Nanobody design against a bacterial MmcQ/YjbR family protein

The target is a bacterial DNA-binding protein of the MmcQ/YjbR family, possibly a single domain of it.

Target sequence: MTFDEVRQIVLAWRGVEEGTSYGTPALKVRRKILARLREDGDTLVVKGVGPDERAWLIESEPDVYYVTDHYVGWPIVLVRLSAASPDAVTNLLRREWEAIVPAKWREAGDAS

Starting nanobody: QVQLQESGGGLVQAGDSLRLSCTTSGSTIRVYDMGWFRQAPGEEREFGASIKRGGSTYYADSVKGRFTISRDNAKNTVYLQMNSLKAEDTAVYYCAAHITPLVTGSPARLYWGQGTQVTVSS

Backbone model:
Amino acid sequence: MTFDEVRQIVLAWRGVEEGTSYGTPALKVRRKILARLREDGDTLVVKGVGPDERAWLIESEPDVYYVTDHYVGWPIVLVRLSAASPDAVTNLLRREWEAIVPAKWREAGDAS
Amino acid sequence: QVQLQESGGGLVQAGDSLRLSCTTSGSTIRVYDMGWFRQAPGEEREFGASIKRGGSTYYADSVKGRFTISRDNAKNTVYLQMNSLKAEDTAVYYCAAHITPLVTGSPARLYWGQGTQVTVSS
Repeated sequence: MTFDEVRQIVLAWRGVEEGTSYGTPALKVRRKILARLREDGDTLVVKGVGPDERAWLIESEPDVYYVTDHYVGWPIVLVRLSAASPDAVTNLLRREWEAIVPAKWREAGDAS
Repeated sequence: QVQLQESGGGLVQAGDSLRLSCTTSGSTIRVYDMGWFRQAPGEEREFGASIKRGGSTYYADSVKGRFTISRDNAKNTVYLQMNSLKAEDTAVYYCAAHITPLVTGSPARLYWGQGTQVTVSS
């Protein structure tokens, strides 16, 4: 998938806005980064992925997932969008969105 | 909710083989990628092996060639065959299940068993 496809999906979610972070496109909700595109234009920085789940993803799909020394100490996985499935990326981002937003945003039956 | 129960751990000698089992309840393993992690005393938990729904297998370098993961969907069971065991394989072994839902709104989640102790003496 591409970052444009990520943008189209995620901007439909309540409170999500586009901005920049470190000079690259970012998607934010409640002033927190939900996702950020790296300088290569293909790698998505995905939050809310602890070290065990990250190890699982990287070992099982090394063409899709990786991490660098800069990120290893954080609950982050790097995702090569060109190799990633839309459902997998959407699922991880939706999980982070649910962790950021108030429970009533999820309960209100928001259609997106 | 999937629930995971490991069995087959114990005390063995270096060079021995041991087979771990992980039985699931509350859901079928057909919808999960299954795997094993391990945690040695004083260490961080580490990935050991995984098997996808489609049967593809993946191994950490430290166990590759010695360990074999397999699944039996009809029995809701995943196995870890551990051959040529070494003292460094001493750890608590955790069964794990990962779901990557195909439908929006179902979050990805990693589920854990209780763990089973494997001790390899020299």

Numbering is sequential along each chain and follows no antibody scheme. The target's site is mostly helical: Trp56 lies among Asp52, Glu53, Glu59, Ser60 and the loop residue Glu61, while a second patch includes Asn91, Arg94, Arg95 and Glu98. All structures and binding outcomes here are computed predictions, not experimental measurements. Each round mutates the best nanobody so far, called the template. Mutated residues always belong to the binder, and the partners they contact to the target.

Round 1. Ser50 goes to His, Ser106 to Tyr, Pro107 to Met and Leu110 to Asn. Ser50 in CDR2 packs against the target's Trp56 and hydrogen-bonds to Ser60. In CDR3, Leu110 lies against Asp52, Glu53 and Trp56, while the other two graze the Asn91 patch. The variant ranks far lower, with no reliable pose. Crowding Trp56 or removing its hydrophobic cover could be responsible.

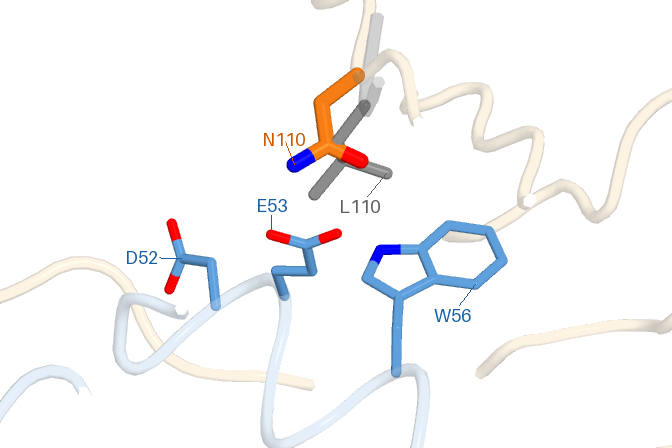
Leu110 to Asn beside Asp52, Glu53 and Trp56, with the old side chain gray, the new one orange and target residues blue. These views use one predicted model apiece and draw its polar contacts as dashes; only those that persist from model to model count as bonds in the text.

Round 2. Lys52 to His alters a CDR2 residue salt-bridged to Glu61, and Ala108 to Val a CDR3 residue that touches Leu92 and bonds through its backbone to Asn91 and Arg95. The ranking is about level, and the template stays. The pose differs, however: His52 meets the target's Gly48, Pro75 and Glu96, and Val108 its Tyr71, so the tie says little about the original interface.

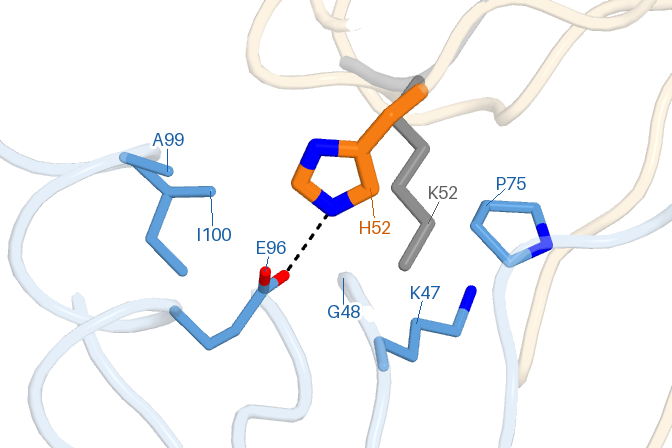
Lys52 to His near Gly48, Pro75 and Glu96, with the old binder laid onto the new pose.

Round 3. Arg30 to Asp reverses a CDR1 charge that has no stable partner on the target. The result is a predicted gain and becomes the template. Asp30 has no partner either, and the binder's Tyr58 loses its packing on Glu59, so the contacts do not explain the gain.

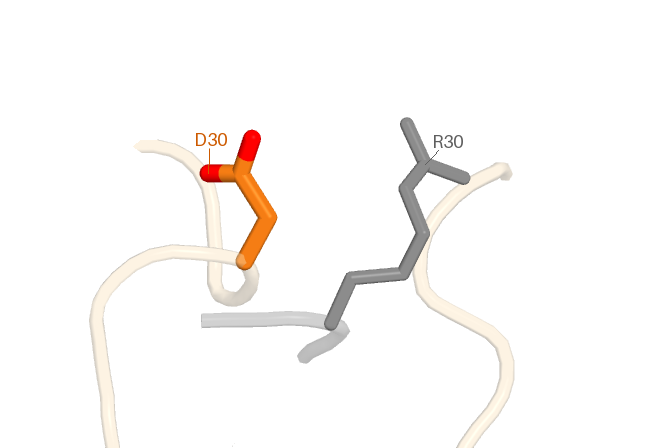
Arg30 to Asp, with no target residue close enough to draw.

Round 4. Tyr58, which rests on Ser60 from CDR2, becomes His. This variant is less likely to bind, by the model, and is dropped. His58 packs against Glu59 and Ser60 and hydrogen-bonds to the Ser60 backbone, so added contacts alone do not ensure a better design.

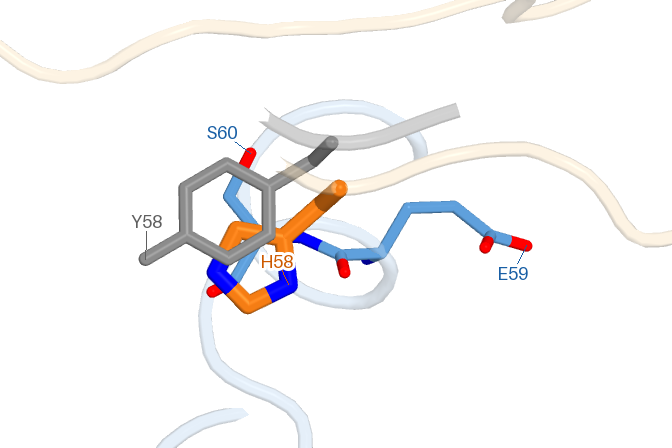
Tyr58 to His beside Glu59 and Ser60.

Round 5. The mutations are Asp33 to Gln, Gly35 to Asp, Tyr58 to Lys and Gly105 to Arg. The first two positions, in CDR1, brush Trp56; Tyr58 rests on Ser60, and the Gly105 backbone bonds to Asn91. A large predicted loss follows, without a dependable pose. Either glycine may occupy a space too tight for a side chain.

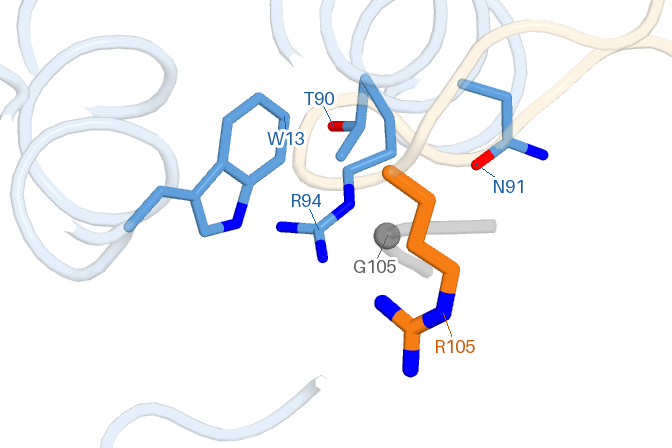
Gly105 to Arg near Trp13, Thr90, Asn91 and Arg94, overlaid on the earlier pose.

Round 6. CDR3 receives Ala96 to Ser, Pro101 to Asp, Leu102 to Thr and Ala108 to Leu. Ala96 packs against Trp56, Pro101 and Leu102 skim Asp87, and Ala108 bonds backbone to backbone with Asn91. The variant underperforms badly in silico. Leu108 packs against Asn91, Leu92 and Arg95, but Ser96 hardly reaches Trp56, and the binder's Lys52, Ser106 and Pro107 lose contacts. A weaker hold on the indole ring may contribute.

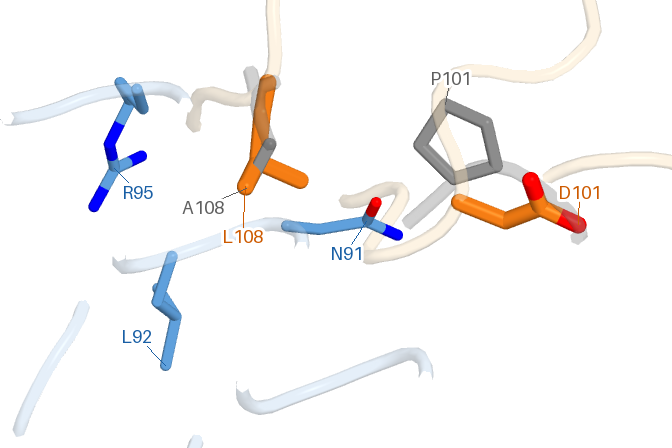
Ala108 to Leu and Pro101 to Asp near Asn91, Leu92 and Arg95.

Round 7. Asp33 changes to Tyr, Tyr58 to Phe, Leu102 to Phe and Gly105 to Thr; the old residues touch Trp56, Ser60, Asp87 and Asn91, respectively. The design ranks far worse. Tyr33 packs against Trp56 and Phe58 against Glu59 and Ser60, but binder positions 105 and 106 lose their backbone bonds to Asn91. A disturbed CDR3 loop may outweigh the aromatic packing.

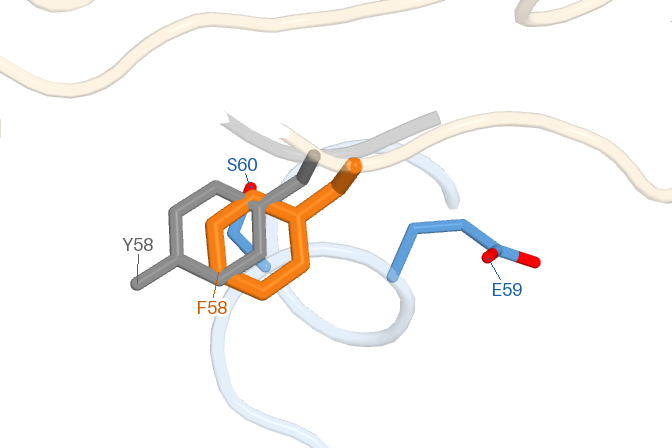
Tyr58 to Phe beside Glu59 and Ser60.

Round 8. Asp33 to Thr and Ala97 to Val alter residues at the fringe of Trp56, while Tyr59 to Lys and Leu102 to Phe alter light contacts with the target's Glu59 and Asp87. The predicted loss is large, and no trustworthy pose emerges. Such faint original contacts do not explain it.

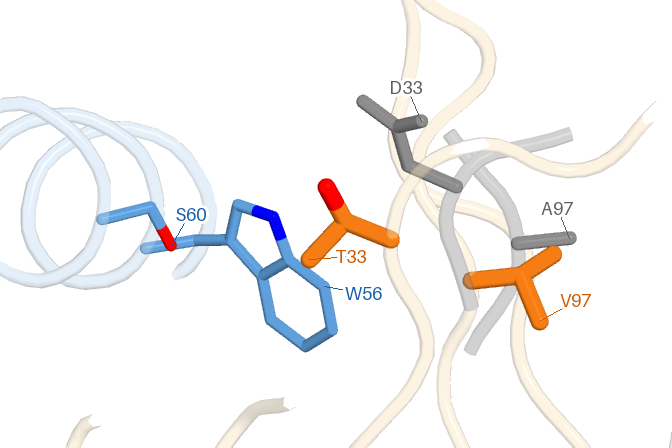
Asp33 to Thr and Ala97 to Val near Trp56 and Ser60.

Round 9. Gly35, just touching Trp56, becomes Val, and Pro101, at the edge of Asp87 and Asn91, becomes Tyr. By the model, this variant is much less likely to bind, and its pose is uncertain. Valine may intrude on the room that glycine leaves for the indole, though the bulky tyrosine could also matter.

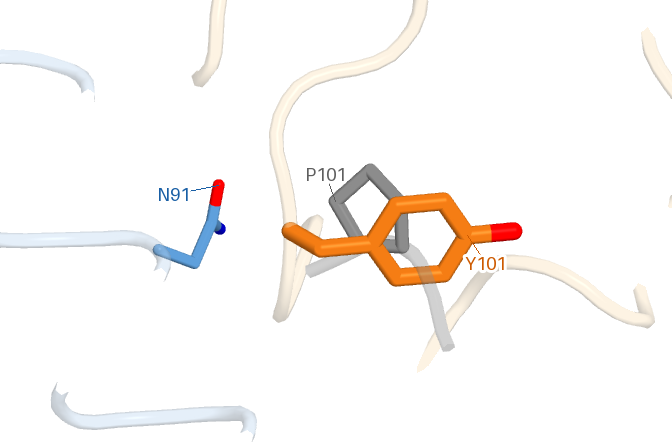
Pro101 to Tyr near Asn91.

Round 10. Pro101 goes to Asn and Ala108 to Pro, the first skimming Asp87 and Asn91, the second lying against Asn91 and Leu92. The variant ranks about the same and is not kept. Pro108 retains that packing and adds packing and a backbone bond with Arg95, while the binder's Ser106 loses its bond to Asn91. These changes may roughly cancel.

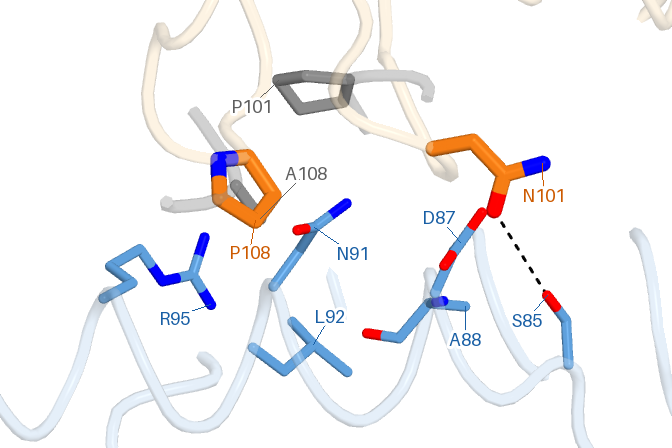
Ala108 to Pro and Pro101 to Asn near Asp87, Asn91, Leu92 and Arg95.

Round 11. Asp33 becomes Trp, His98 Val, Gly105 Gln and Arg109 Tyr. His98 in CDR3 hydrogen-bonds to Glu53 and packs against it and Trp56. Asp33 grazes Trp56, Gly105 bonds to Asn91, and Arg109 brushes Arg95 and Glu98. The design ranks far lower and cannot be placed reliably. Valine lacks both histidine's ring and its hydrogen bonding, one possible cause among several.

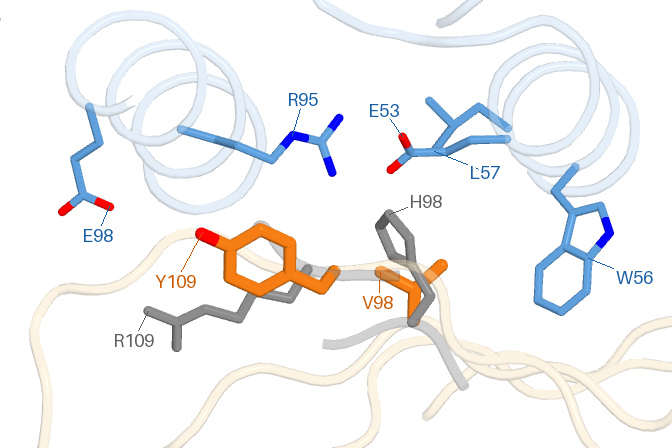
His98 to Val and Arg109 to Tyr near Glu53, Trp56, Arg95 and Glu98.

Round 12. His98 to Lys, again at the contact with Glu53 and Trp56, accompanies Met34 to Leu, Leu102 to Asn and Ser106 to His. Met34 and Leu102 only skim Trp56 and Asp87, and the Ser106 backbone bonds to Asn91. Another large predicted loss results, with no settled pose. Lysine could pair with Glu53, but may be a poor substitute for a flat ring beside Trp56.

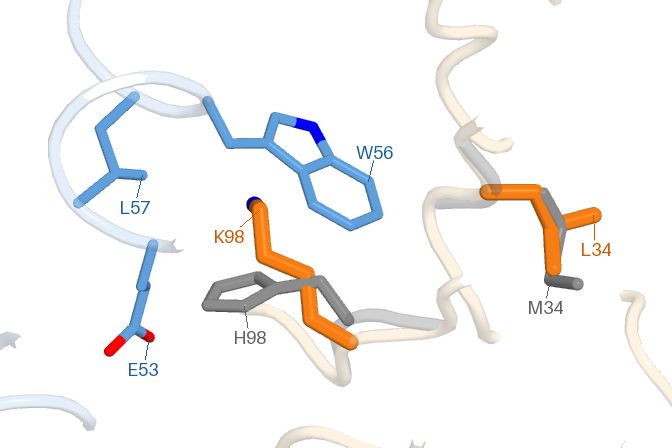
His98 to Lys and Met34 to Leu near Glu53, Trp56 and Leu57, overlaid on the earlier pose.

Round 13. Gly35 to Pro and Pro101 to Glu revisit the light contacts with Trp56 and with Asp87 and Asn91. The variant falls far lower in rank and lacks a credible pose. Proline may distort the strand at position 35, where every replacement so far has accompanied a large loss, though never in isolation.

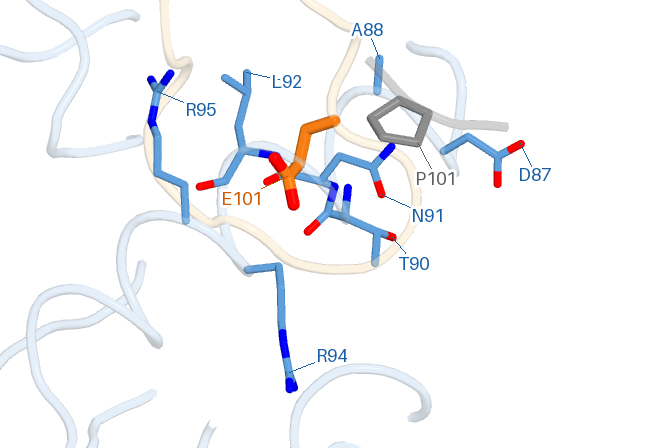
Pro101 to Glu near Asp87, Asn91 and Arg95, overlaid on the earlier pose.

Round 14. Thr28, a CDR1 residue without a lasting target contact, becomes Gly. The ranking is essentially unchanged, and the template stands. Gly28 also stays clear of the target, suggesting that this side chain matters little.

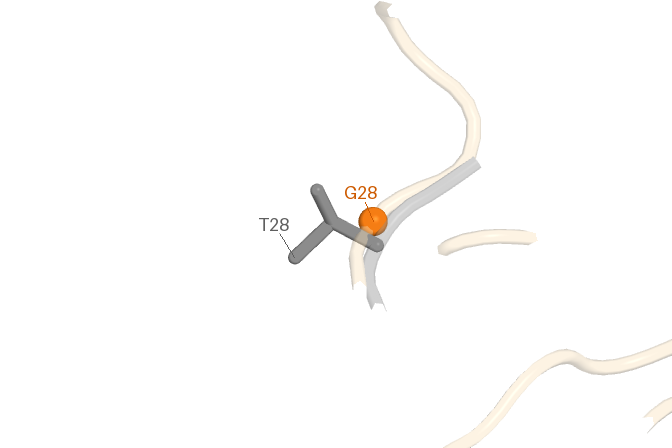
Thr28 to Gly, with no target residue within drawing range.

Round 15. Ala96, packed against Trp56, and Ala97, at its margin, both become Thr. The variant underperforms in silico. Both threonines only graze Trp56, and the binder's Lys52 stops packing on Glu61, although Tyr58 regains Glu59. As with serine earlier, a hydroxyl at position 96 may suit the indole less well than alanine's methyl group.

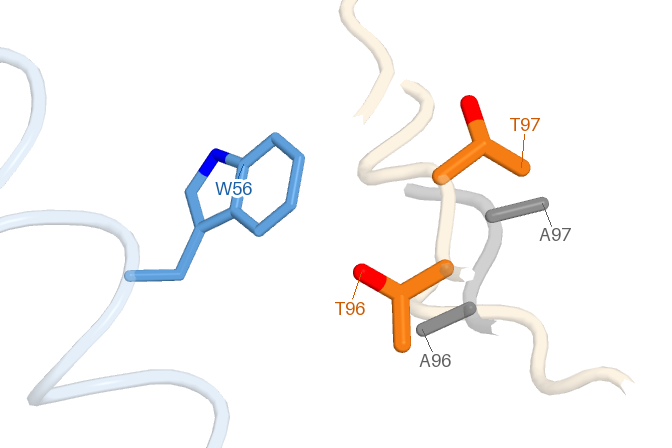
Ala96 to Thr and Ala97 to Thr near Trp56.

Round 16. Ser50, which contacts Trp56 and Ser60, goes to Thr, and Tyr58, on Ser60, goes to Glu. The design ranks far worse, with no convincing pose. Glu58 may be repelled by the target's Glu59 and Glu61, and even an extra methyl at position 50 may crowd Trp56.

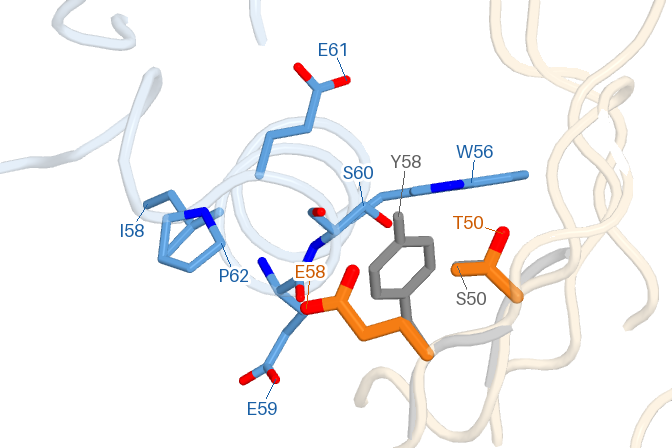
Ser50 to Thr and Tyr58 to Glu near Trp56, Glu59, Ser60 and Glu61, overlaid on the earlier pose.

Round 17. Tyr58 becomes His, Pro101 Asp, Leu102 Ile and Ala108 Thr. Tyr58 rests on Ser60, Pro101 and Leu102 skim Asp87, and Ala108 contacts Asn91 and Leu92. The variant outperforms the template in silico and replaces it. His58 bonds to the Ser60 backbone, Asp101 packs against Ala88, and the backbones of Ile102 and Thr108 bond to Asn91 and Arg95, respectively; binder residues Ala96, Ser106 and Pro107 lose contacts. Since His58 alone ranked worse, the gain probably depends on the CDR3 changes, separately or in combination with it.

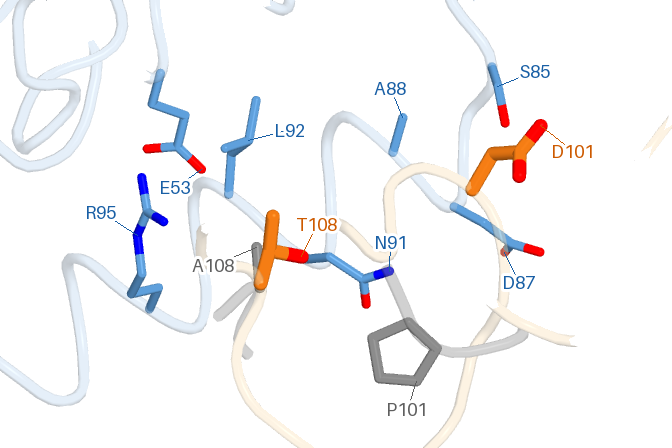
Ala108 to Thr and Pro101 to Asp near Ala88, Asn91 and Arg95.

Round 18. Tyr32 in CDR1 and Ser56 in CDR2, neither in sustained contact with the target, both become Lys. The design ranks higher and is the new template. The lysines make no steady contact, but the binder's Asp33 and Ser50 gain contacts with Trp56, and Arg45 with Asp52, while His98, Thr108 and Leu110 lose some. Long-range attraction to the acidic patch is possible, though the gain from Asp30 argues against a simple charge rule.

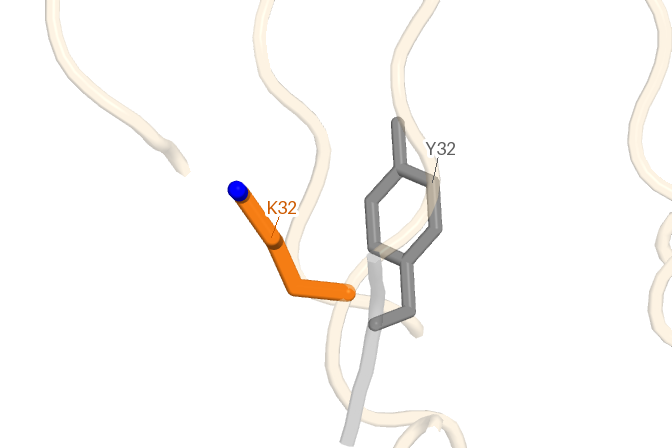
Tyr32 to Lys, with no target residue near enough to show.

Round 19. Asp33 goes to Glu, Gly35 to Arg, Ala96 to Arg and Leu110 to Tyr. All border the target's Trp56, Gly35 only lightly, and Leu110 also touches Glu53. The variant is far less likely to bind, by the model, and has no reliable pose. The larger side chains probably overfill the space around the indole.

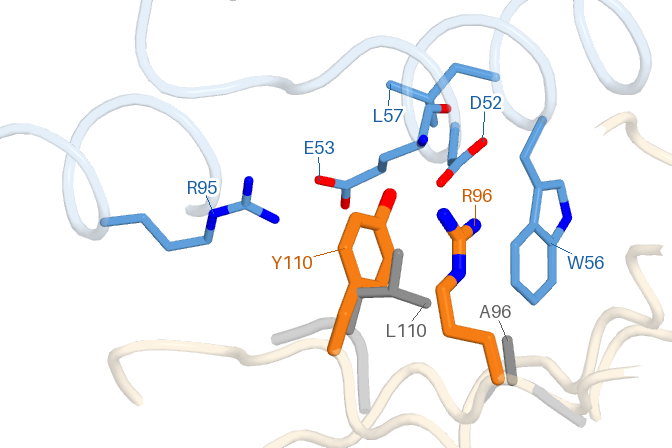
Leu110 to Tyr and Ala96 to Arg near Asp52, Glu53 and Trp56, overlaid on the earlier pose.

The best design is the template from round 18, which carries Arg30 to Asp, Tyr32 to Lys, Ser56 to Lys, Tyr58 to His, Pro101 to Asp, Leu102 to Ile and Ala108 to Thr. It ranks far better than the start, with a confidently predicted interface.

Final nanobody: QVQLQESGGGLVQAGDSLRLSCTTSGSTIDVKDMGWFRQAPGEEREFGASIKRGGKTHYADSVKGRFTISRDNAKNTVYLQMNSLKAEDTAVYYCAAHITDIVTGSPTRLYWGQGTQVTVSS

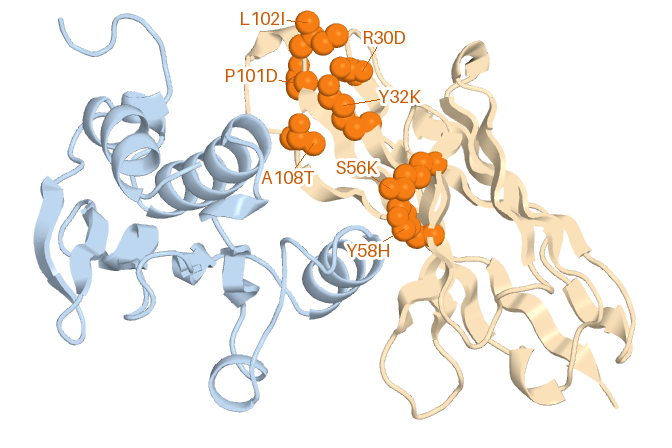
The final complex, with the target pale blue, the binder pale orange and side chains differing from the start as orange spheres.

The predictions favor a binder that fits closely around the target's Trp56. Framework Phe37 and Phe47 supply aromatic packing, Leu110 hydrophobic cover, and Asp33, Gly35, Ser50 and Ala96 a lining of small residues. The flanking acids take complementary partners: binder Arg45 and Trp112 at Asp52, His98 at Glu53 and Lys52 at Glu61. The target's Ser60 hydrogen-bonds to binder Ser50 and His58, the latter favored only alongside the CDR3 changes.

At the second patch, the modelled CDR3 packs Pro107 against Arg94, Arg95 and Glu98 and bonds the Thr108 backbone to Asn91. Binder Arg109 forms a salt bridge with Glu98, despite lying close to the target's like-charged Arg95 and Arg106. Mutation is best tolerated at binder positions 101, 102 and 108, depending on the combination, and at CDR positions outside the interface. The predictions disfavor enlarging the small residues around Trp56 or replacing His98, Gly105 or Leu110, although each of these warnings rests on variants with several mutations.